The target was the DNA-binding protein HU-beta from Bacteroidales.

Target sequence: MNKTELTKQIAETLNIPHTESIRYFNALQEVLTSELEREGTIILQGFGTFTPWRQNERPGRNPQNGTPCVIRRRLSVKFKPGKYLLEAMNAKGQ

Starting minibinder: GDEDFEVELSPEDFEMMLMMIMLAETALEQAERARRARRAGRGGSAAGSEATRIVSGAIELMRRMAERAQKRNPKLAKVFKGMINMVKRAQ

The two are predicted to dock like this:
């Protein structure tokens, strides 16, 4: 399932226009990505914490022409569930 | 132990997580609306029924997302199942 399919199904589930679902997703993605690129942490109470992890800079090659460059674009993200979500993950149930 | 749990998110995993957050947050809001309607005796009203339907649809979609995550990142799938349980508990 891709972004378009998911945002359409979310819109149908929530009984909102598809354009509103797309706008919400895009805004969420932009805000969270921008903060992580700033090396900030994101704390969503009730859910958990996103922590950016950046690979060390290293020599690389421009893929178009092979010239030397520095690879800086590898941003990894770690997620640590908060207490409430962690309890829900470990609960016995259906 | 469990307090050391964390999961690394590939770019694709992060996108799935954003989708799950969007679903979970909306579902939690609608679960609260449905619960209020039932407490007030309006569970069968149009508003109460709509909220209940939205929560059920969101849970089903979240389950599908968790199944897809299971193949790619089992730790992420565990997180998604936890989010489903949070929504179910809010009903």
């Amino acid at each position: 399932m891709n972004k378009t399919e998911l945002t359409k199904q979310i819109a149908e589930t929530l009984n909102i226009p598809h354009t509103e679902s797309i706008r919400y997703f895009n805004a969420l993605q932009e805000v969270l990505t921008s903060e992580l690129e700033r090396e900030g942490t994101i704390i969503l109470q009730g859910f958990g914490t996103f922590t950016p992890w950046r690979q060390n800079e290293r020599p690389g090659r421009n893929p178009q022409n092979g010239t030397p460059c520095v690879i800086r674009r590898r941003l990894s993200v770690k997620f640590k569930p908060g207490k409430y979500l962690l309890e829900a993950m470990n609960a016995k149930g259906q | 132990g469990d307090e050391d749990f964390e999961v690394e998110l590939s770019p694709e995993d992060f996108e799935m997580m954003l989708m799950m957050i969007m679903l979970a947050e909306t579902a939690l809001e609608q679960a609260e609306r449905a619960r209020r309607a039932r407490r007030a005796g309006r569970g069968g009203s149009a508003a109460g029924s709509e909220a209940t339907r939205i929560v059920s649809g969101a849970i089903e979609l979240m389950r599908r997302m968790a199944e897809r995550a299971q193949k790619r990142n089992p730790k992420l799938a565990k997180v998604f199942k936890g989010m489903i349980n949070m929504v179910k508990r809010a009903q």

Nothing was measured: all structures and effects on binding are a model's predictions.

## Mutant 1

The first mutant combined F14->V, M17->Q, E50->S and N85->L. In the binder's first helix, F14 had touched target L36, F50 and V77, and M17 target F50 and F79. E50 and N85 had hydrogen-bonded to target N15 and the A88 backbone, respectively.

It scored below the starting design, which remained the incumbent. V14 reached only V77, Q17 only F50, and both hydrogen bonds disappeared. Thinner coverage of the hydrophobic patch probably contributed.

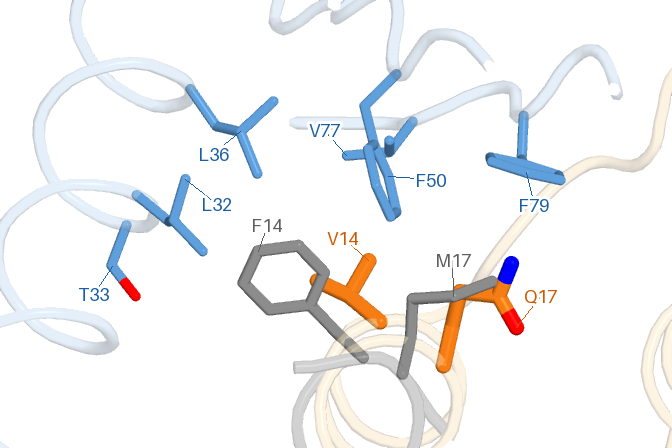
F14->V and M17->Q near target L36, F50, V77 and F79, with old side chains gray, new ones orange and target residues blue. Dashes in these pictures mark polar contacts in a single prediction; the text follows the consensus of the predictions, so the two can differ.

## Mutant 2

Next came L9->K and L18->H. Strand residue L9 had rested on target F50, V77 and F79, and L18 on target F25 and Q29.

Predicted affinity was far lower, and the model could not place the binder reliably. Burying a charged or polar group in place of either leucine was probably costly.

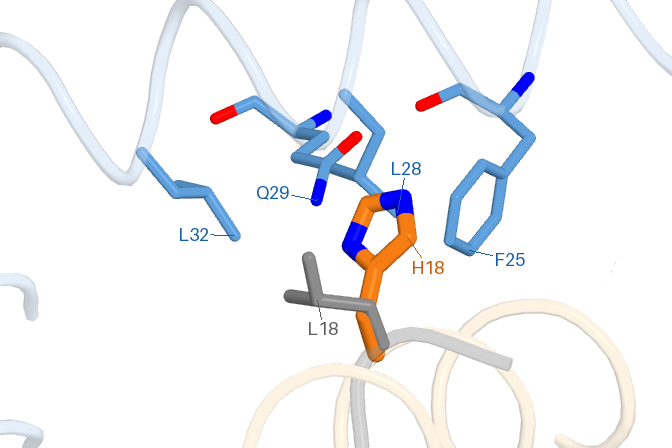
L18->H laid onto the earlier pose, near target F25, Q29 and L32.

## Mutant 3

M19->L replaced a contact with target K3, L6 and F25, while R68->E, in the second helix, replaced one with target M1.

The mutant scored above the incumbent and succeeded it. L19 exchanged K3 for I10, and binder R64 met M1 as E68 withdrew. Branched leucine may have fitted the hydrophobic surface better, although neither replacement was tested alone.

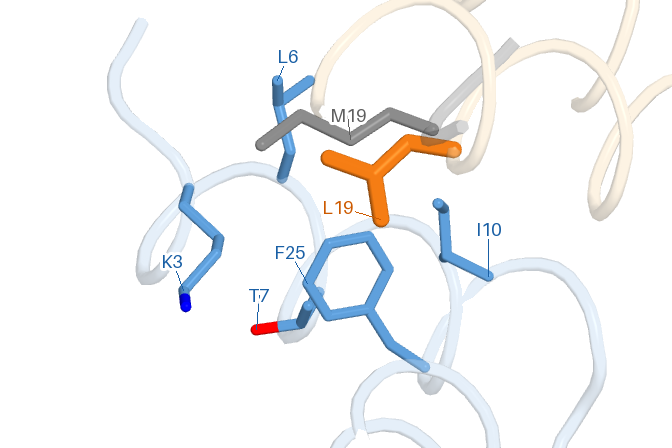
M19->L among target K3, L6, I10 and F25.

## Mutant 4

V55->T and G57->K altered the second helix, where V55 had made no lasting target contact and G57 had grazed target T13.

Predicted affinity was essentially unchanged, and the incumbent stayed. K57 lay against T13 while T55 remained unengaged, suggesting a tolerant edge of the interface.

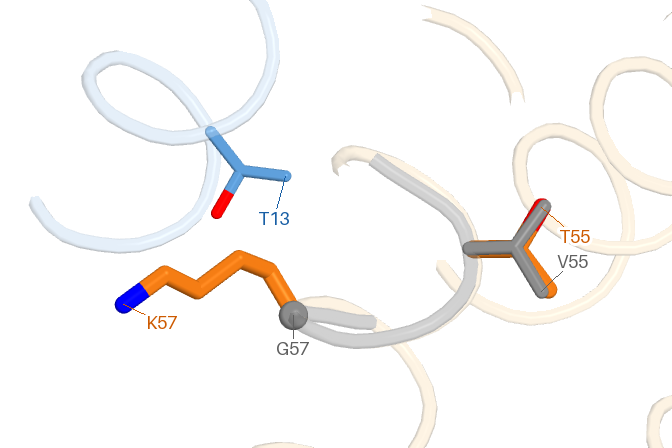
G57->K and V55->T beside target T13.

## Mutant 5

This mutant carried E6->Q, L23->R, L61->F and R64->K. E6 had formed a salt bridge with target K78, and L23 had brushed target T13. L61 had covered target M1, Q9 and I10, and R64 had touched M1 and hydrogen-bonded to Q9.

It was inferior by the score. The salt bridge vanished, F61 shifted to M1 and L6, and K64 only skimmed M1. A new bond from R23 to Q9 apparently did not compensate.

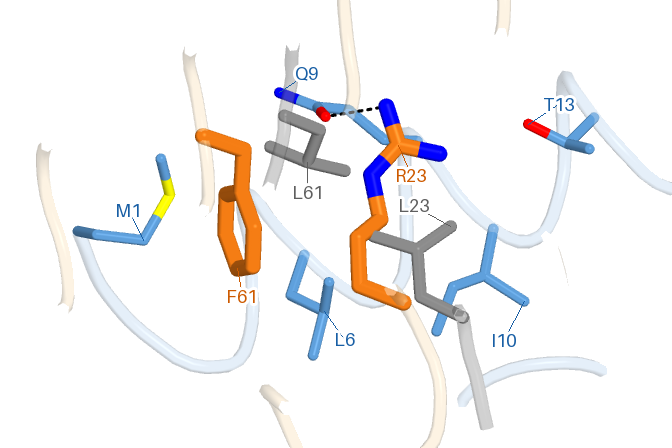
L61->F and L23->R near target M1, L6, Q9 and I10.

## Mutant 6

E3->K, D4->E and F5->H in the binder's opening loop accompanied L19->I. E3 had made a backbone hydrogen bond to target K80, which D4 grazed. F5 had touched target P81 and M89, and L19 target L6, I10 and F25.

The mutant scored below the incumbent. K3 and E4 disengaged, H5 traded M89 for L86, and I19 lost I10. Both the loop and the helix may have been less well seated.

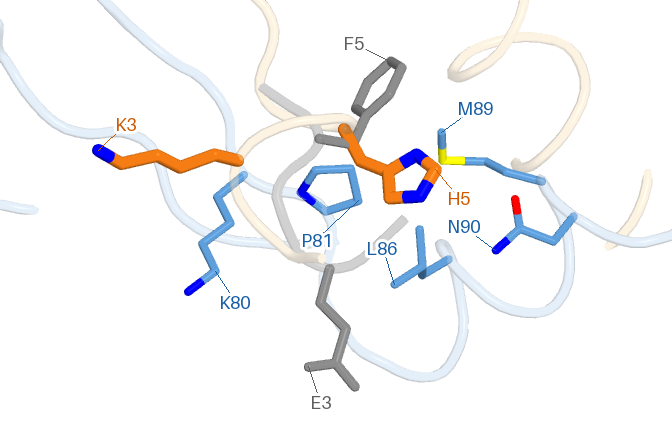
F5->H and E3->K near target K80, P81 and M89.

## Mutant 7

L18->Y was paired with G82->K. L18 had contacted target F25, Q29 and L32, while G82, in the third helix, had lain just beside target L85, A88 and M89.

Predicted affinity fell steeply, and no dependable binding arrangement emerged. Either larger, more polar side chain could have crowded its site.

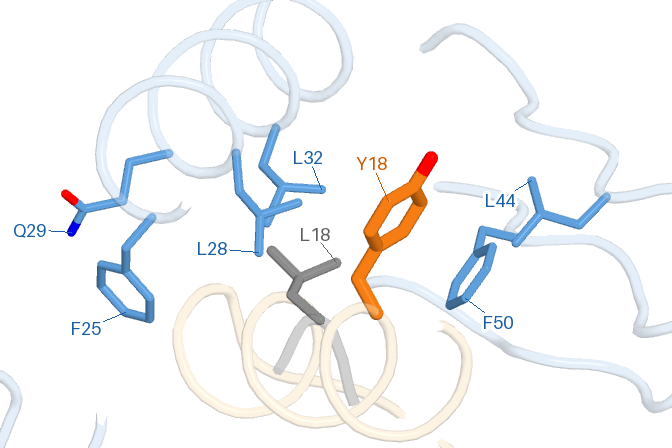
L18->Y near target F25, L28, Q29 and L32.

## Mutant 8

E6->R reversed a charge that had paired with target K78, and L23->V shortened a residue in faint contact with target T13.

The mutant scored level with the incumbent, which was retained. R6 brought positive charge close to target K80, and V23 met target I10. Either the salt bridge mattered little or the new hydrophobic contact offset its loss.

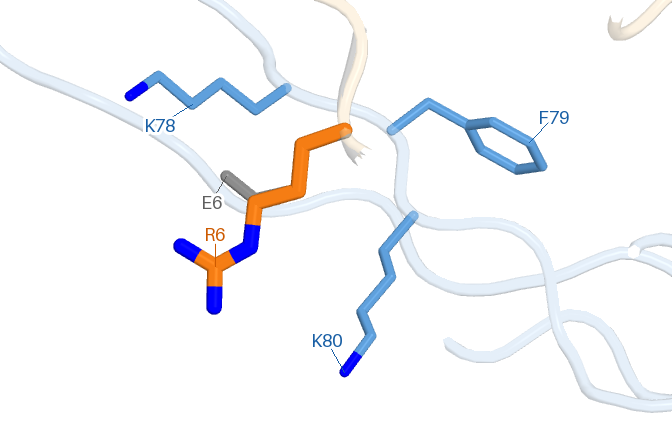
E6->R beside target K78 and K80.

## Mutant 9

The replacements were I21->V, E25->N, L61->M and K78->E. I21 had touched target L44 and F50, E25 target F47, L61 target M1, Q9 and I10, and the binder's K78 target M89.

Predicted affinity was lower. V21 lost F50, N25 and E78 kept only glancing contacts, and M61 touched L6 and Q9 but not M1 or I10. The shorter side chains probably left hydrophobic surface uncovered.

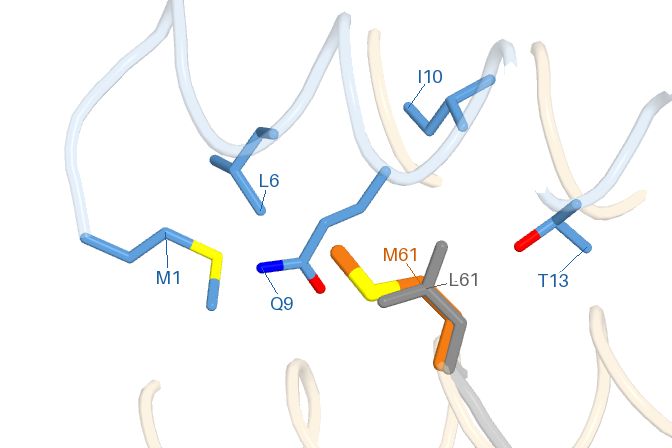
L61->M near target M1, L6, Q9 and I10.

## Mutant 10

M16->F, I21->L, A46->P and K78->R were made together. M16 and A46 had lacked persistent target contacts, I21 had touched target L44 and F50, and binder K78 had touched target M89.

Superior by the score, this mutant became the incumbent. F16 reached target L6, L21 added F47, and R78 hydrogen-bonded to target N90, while P46 stayed clear. Broader hydrophobic coverage and the new bond may both have helped.

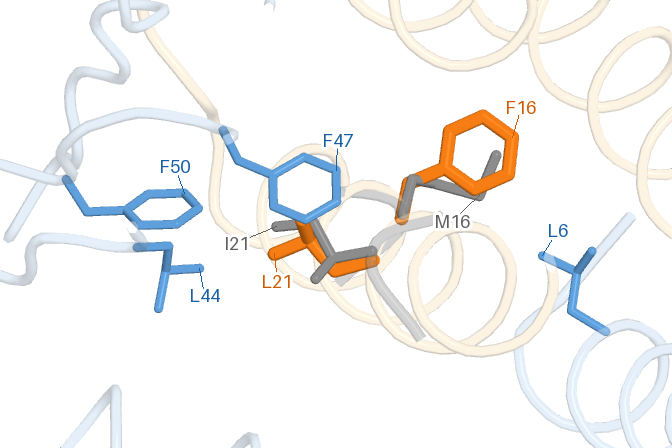
I21->L and M16->F with target L6, L44, F47 and F50.

## Mutant 11

F5->Y, L19->H, L21->F and M65->F all placed new rings at existing contacts. F5 had met target P81 and M89, and M65 target L6. L19 had met target L6, I10 and F25, and L21 target L44, F47 and F50.

The mutant scored far below the incumbent. F21 lost F50, but the other replacements kept their partners, so contacts alone hardly explained the drop. Polar H19 may have been poorly accommodated among hydrophobic residues.

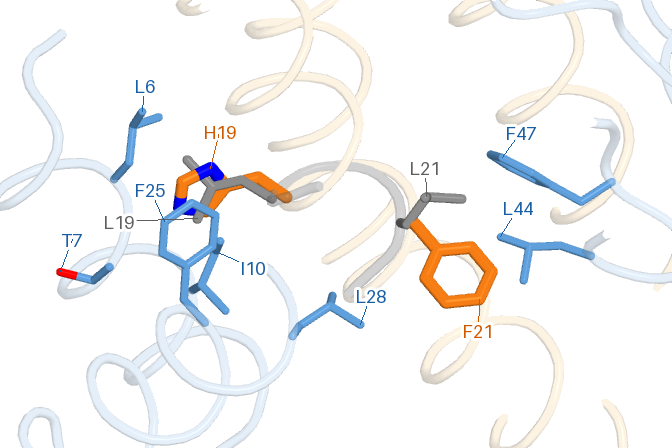
L19->H and L21->F near target L6, I10, F25, L44 and F47.

## Mutant 12

This mutant joined E8->R, E15->Q, L23->F and G82->I. E8 had touched target W53 and K78, while E15 had touched target F25 and hydrogen-bonded to Q29. L23 had skimmed target T13 and L14, and G82 target L85, A88 and M89.

It was greatly inferior by the score, and its placement was uncertain. Repulsion between R8 and target K78, or crowding at binder position 82, were possible causes.

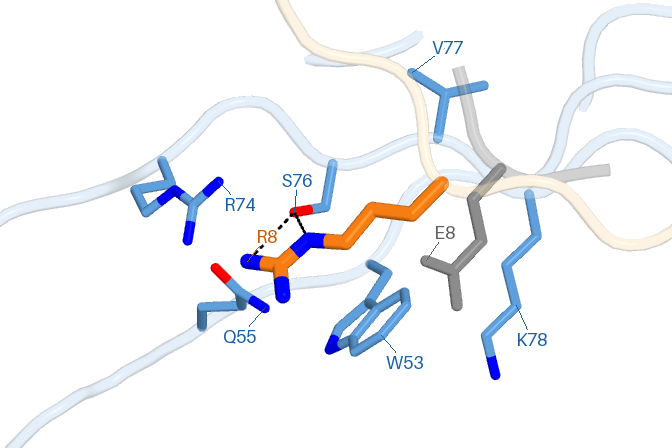
E8->R near target W53 and K78.

## Mutant 13

L19->M, L21->I and E68->R restored starting residues, alongside R89->K. The leucines had covered the target's L6, I10 and F25 surface and its L44, F47 and F50 surface, respectively. E68 had grazed target M1, and R89 had touched target A88.

Predicted affinity was lower. M19 regained K3 and R68 regained M1, but I21 and binder L28 both lost F47, and K89 left A88. Coverage of F47 may have mattered more than the recovered contacts.

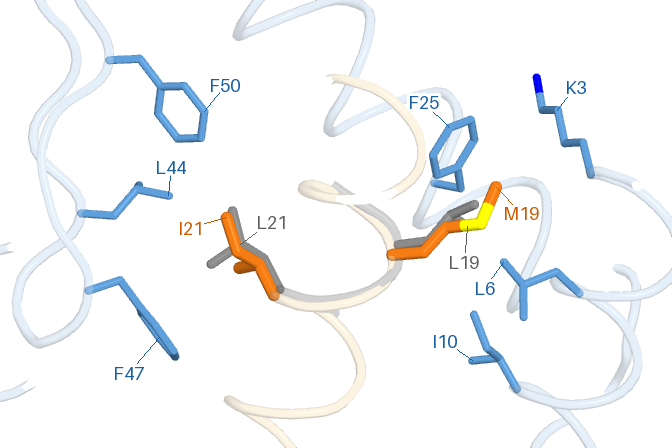
L19->M and L21->I near target K3, L6, F25, F47 and F50.

## Mutant 14

The next set was L9->M, F16->H, A58->N and R89->L. L9 had touched target F50 and V77, F16 target L6, and R89 target A88, while A58 had brushed target T13.

The mutant scored below the incumbent. M9 kept the backbone bond to V77 and added F79, and N58 hydrogen-bonded to target Q9 and T13. H16 and L89 disengaged, however, and those losses perhaps outweighed the gains.

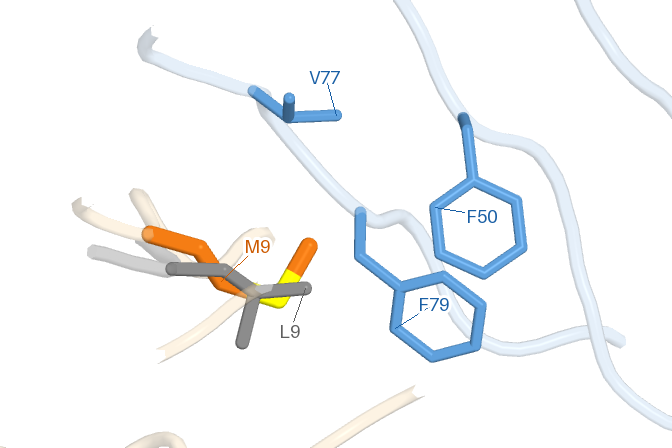
L9->M against target F50, V77 and F79.

## Mutant 15

E8->S shortened a strand residue that had touched target W53 and K78. G82->H added a ring close to target L85, A88 and M89.

The result was inferior by the score. S8 retained only weak contacts, and H82 pressed against L85 and M89, while binder L21 lost target L44 and A24 lost target F47. The ring may have nudged the binder out of position.

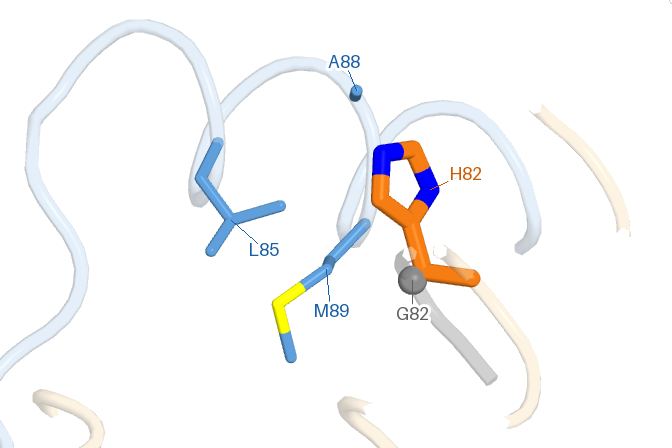
G82->H beside target L85, A88 and M89.

## Mutant 16

T26->G and I54->S trimmed residues in the first and second helices, both of which had rested on target L14.

Predicted affinity was higher, and the mutant replaced the incumbent. G26 only grazed L14, but S54 hydrogen-bonded to the target T13 backbone and binder L23 reached target I10. Removing bulk perhaps let the helices settle more comfortably.

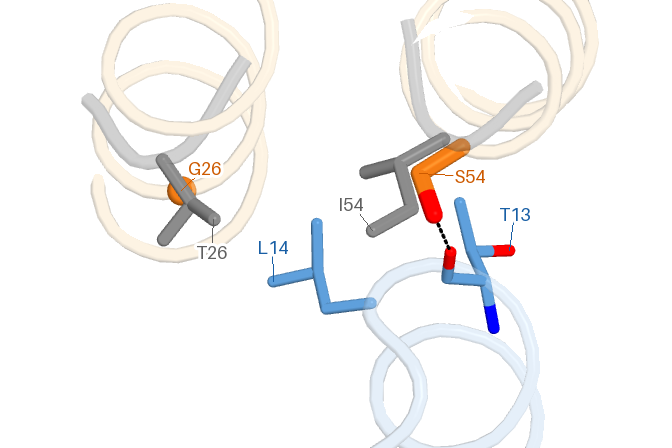
I54->S and T26->G beside target T13 and L14.

## Mutant 17

P11->R, E15->L, E25->K and E68->F were combined. P11 had brushed target L75, and E25 target Y24 and F47. E15 had touched target F25, and E68 had hydrogen-bonded to the target M1 backbone.

The mutant scored below the incumbent. L15 touched F25 and Q29, but R11, K25 and F68 all lost contact. The shift toward positive charge may also have been unwelcome near the target's lysines.

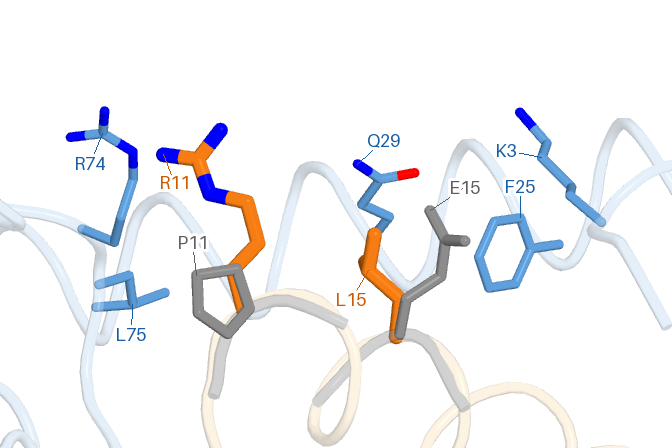
E15->L and P11->R near target F25, Q29 and L75.

## The resulting design

Mutant 16 was the best overall and scored far above the start, with a confidently predicted interface. It carried M16->F, M19->L, I21->L, T26->G, A46->P, I54->S, R68->E and K78->R.

Final sequence: GDEDFEVELSPEDFEFMLLMLMLAEGALEQAERARRARRAGRGGSPAGSEATRSVSGAIELMRRMAEEAQKRNPKLARVFKGMINMVKRAQ

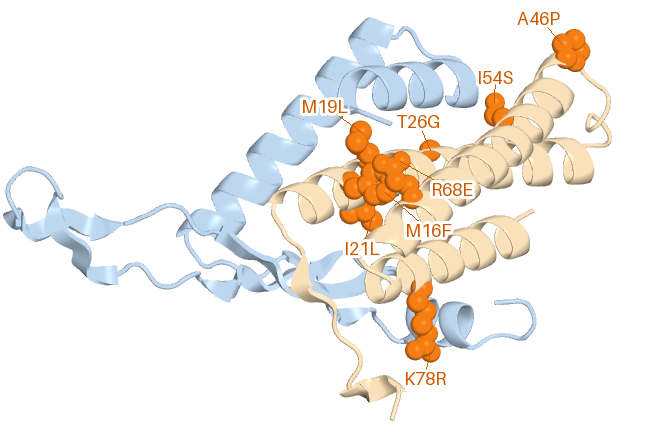
The final complex, with the target pale blue, the binder pale orange and side chains differing from the start as orange spheres.

The predictions favored a broad hydrophobic face on the binder's first helix. F14 and M17 covered target F50, L18 and M22 covered target F25, F16 and L19 covered target L6, and L21 spanned target L44, F47 and F50. Binder V7 and L9 added backbone pairing with target F79 and V77, while V79, M83 and M86 supplied nonpolar contacts from the third helix. At the margins, the favored designs had small residues at binder positions 26 and 54, and hydrogen bonds from S54 and R78.

Because replacements always came in groups, individual preferences remained inferences. The predictions argued against polar or charged side chains at binder positions 9, 18 and 19, against shrinking the hydrophobic residues at 14 and 21, and against replacing G82 with anything bulky.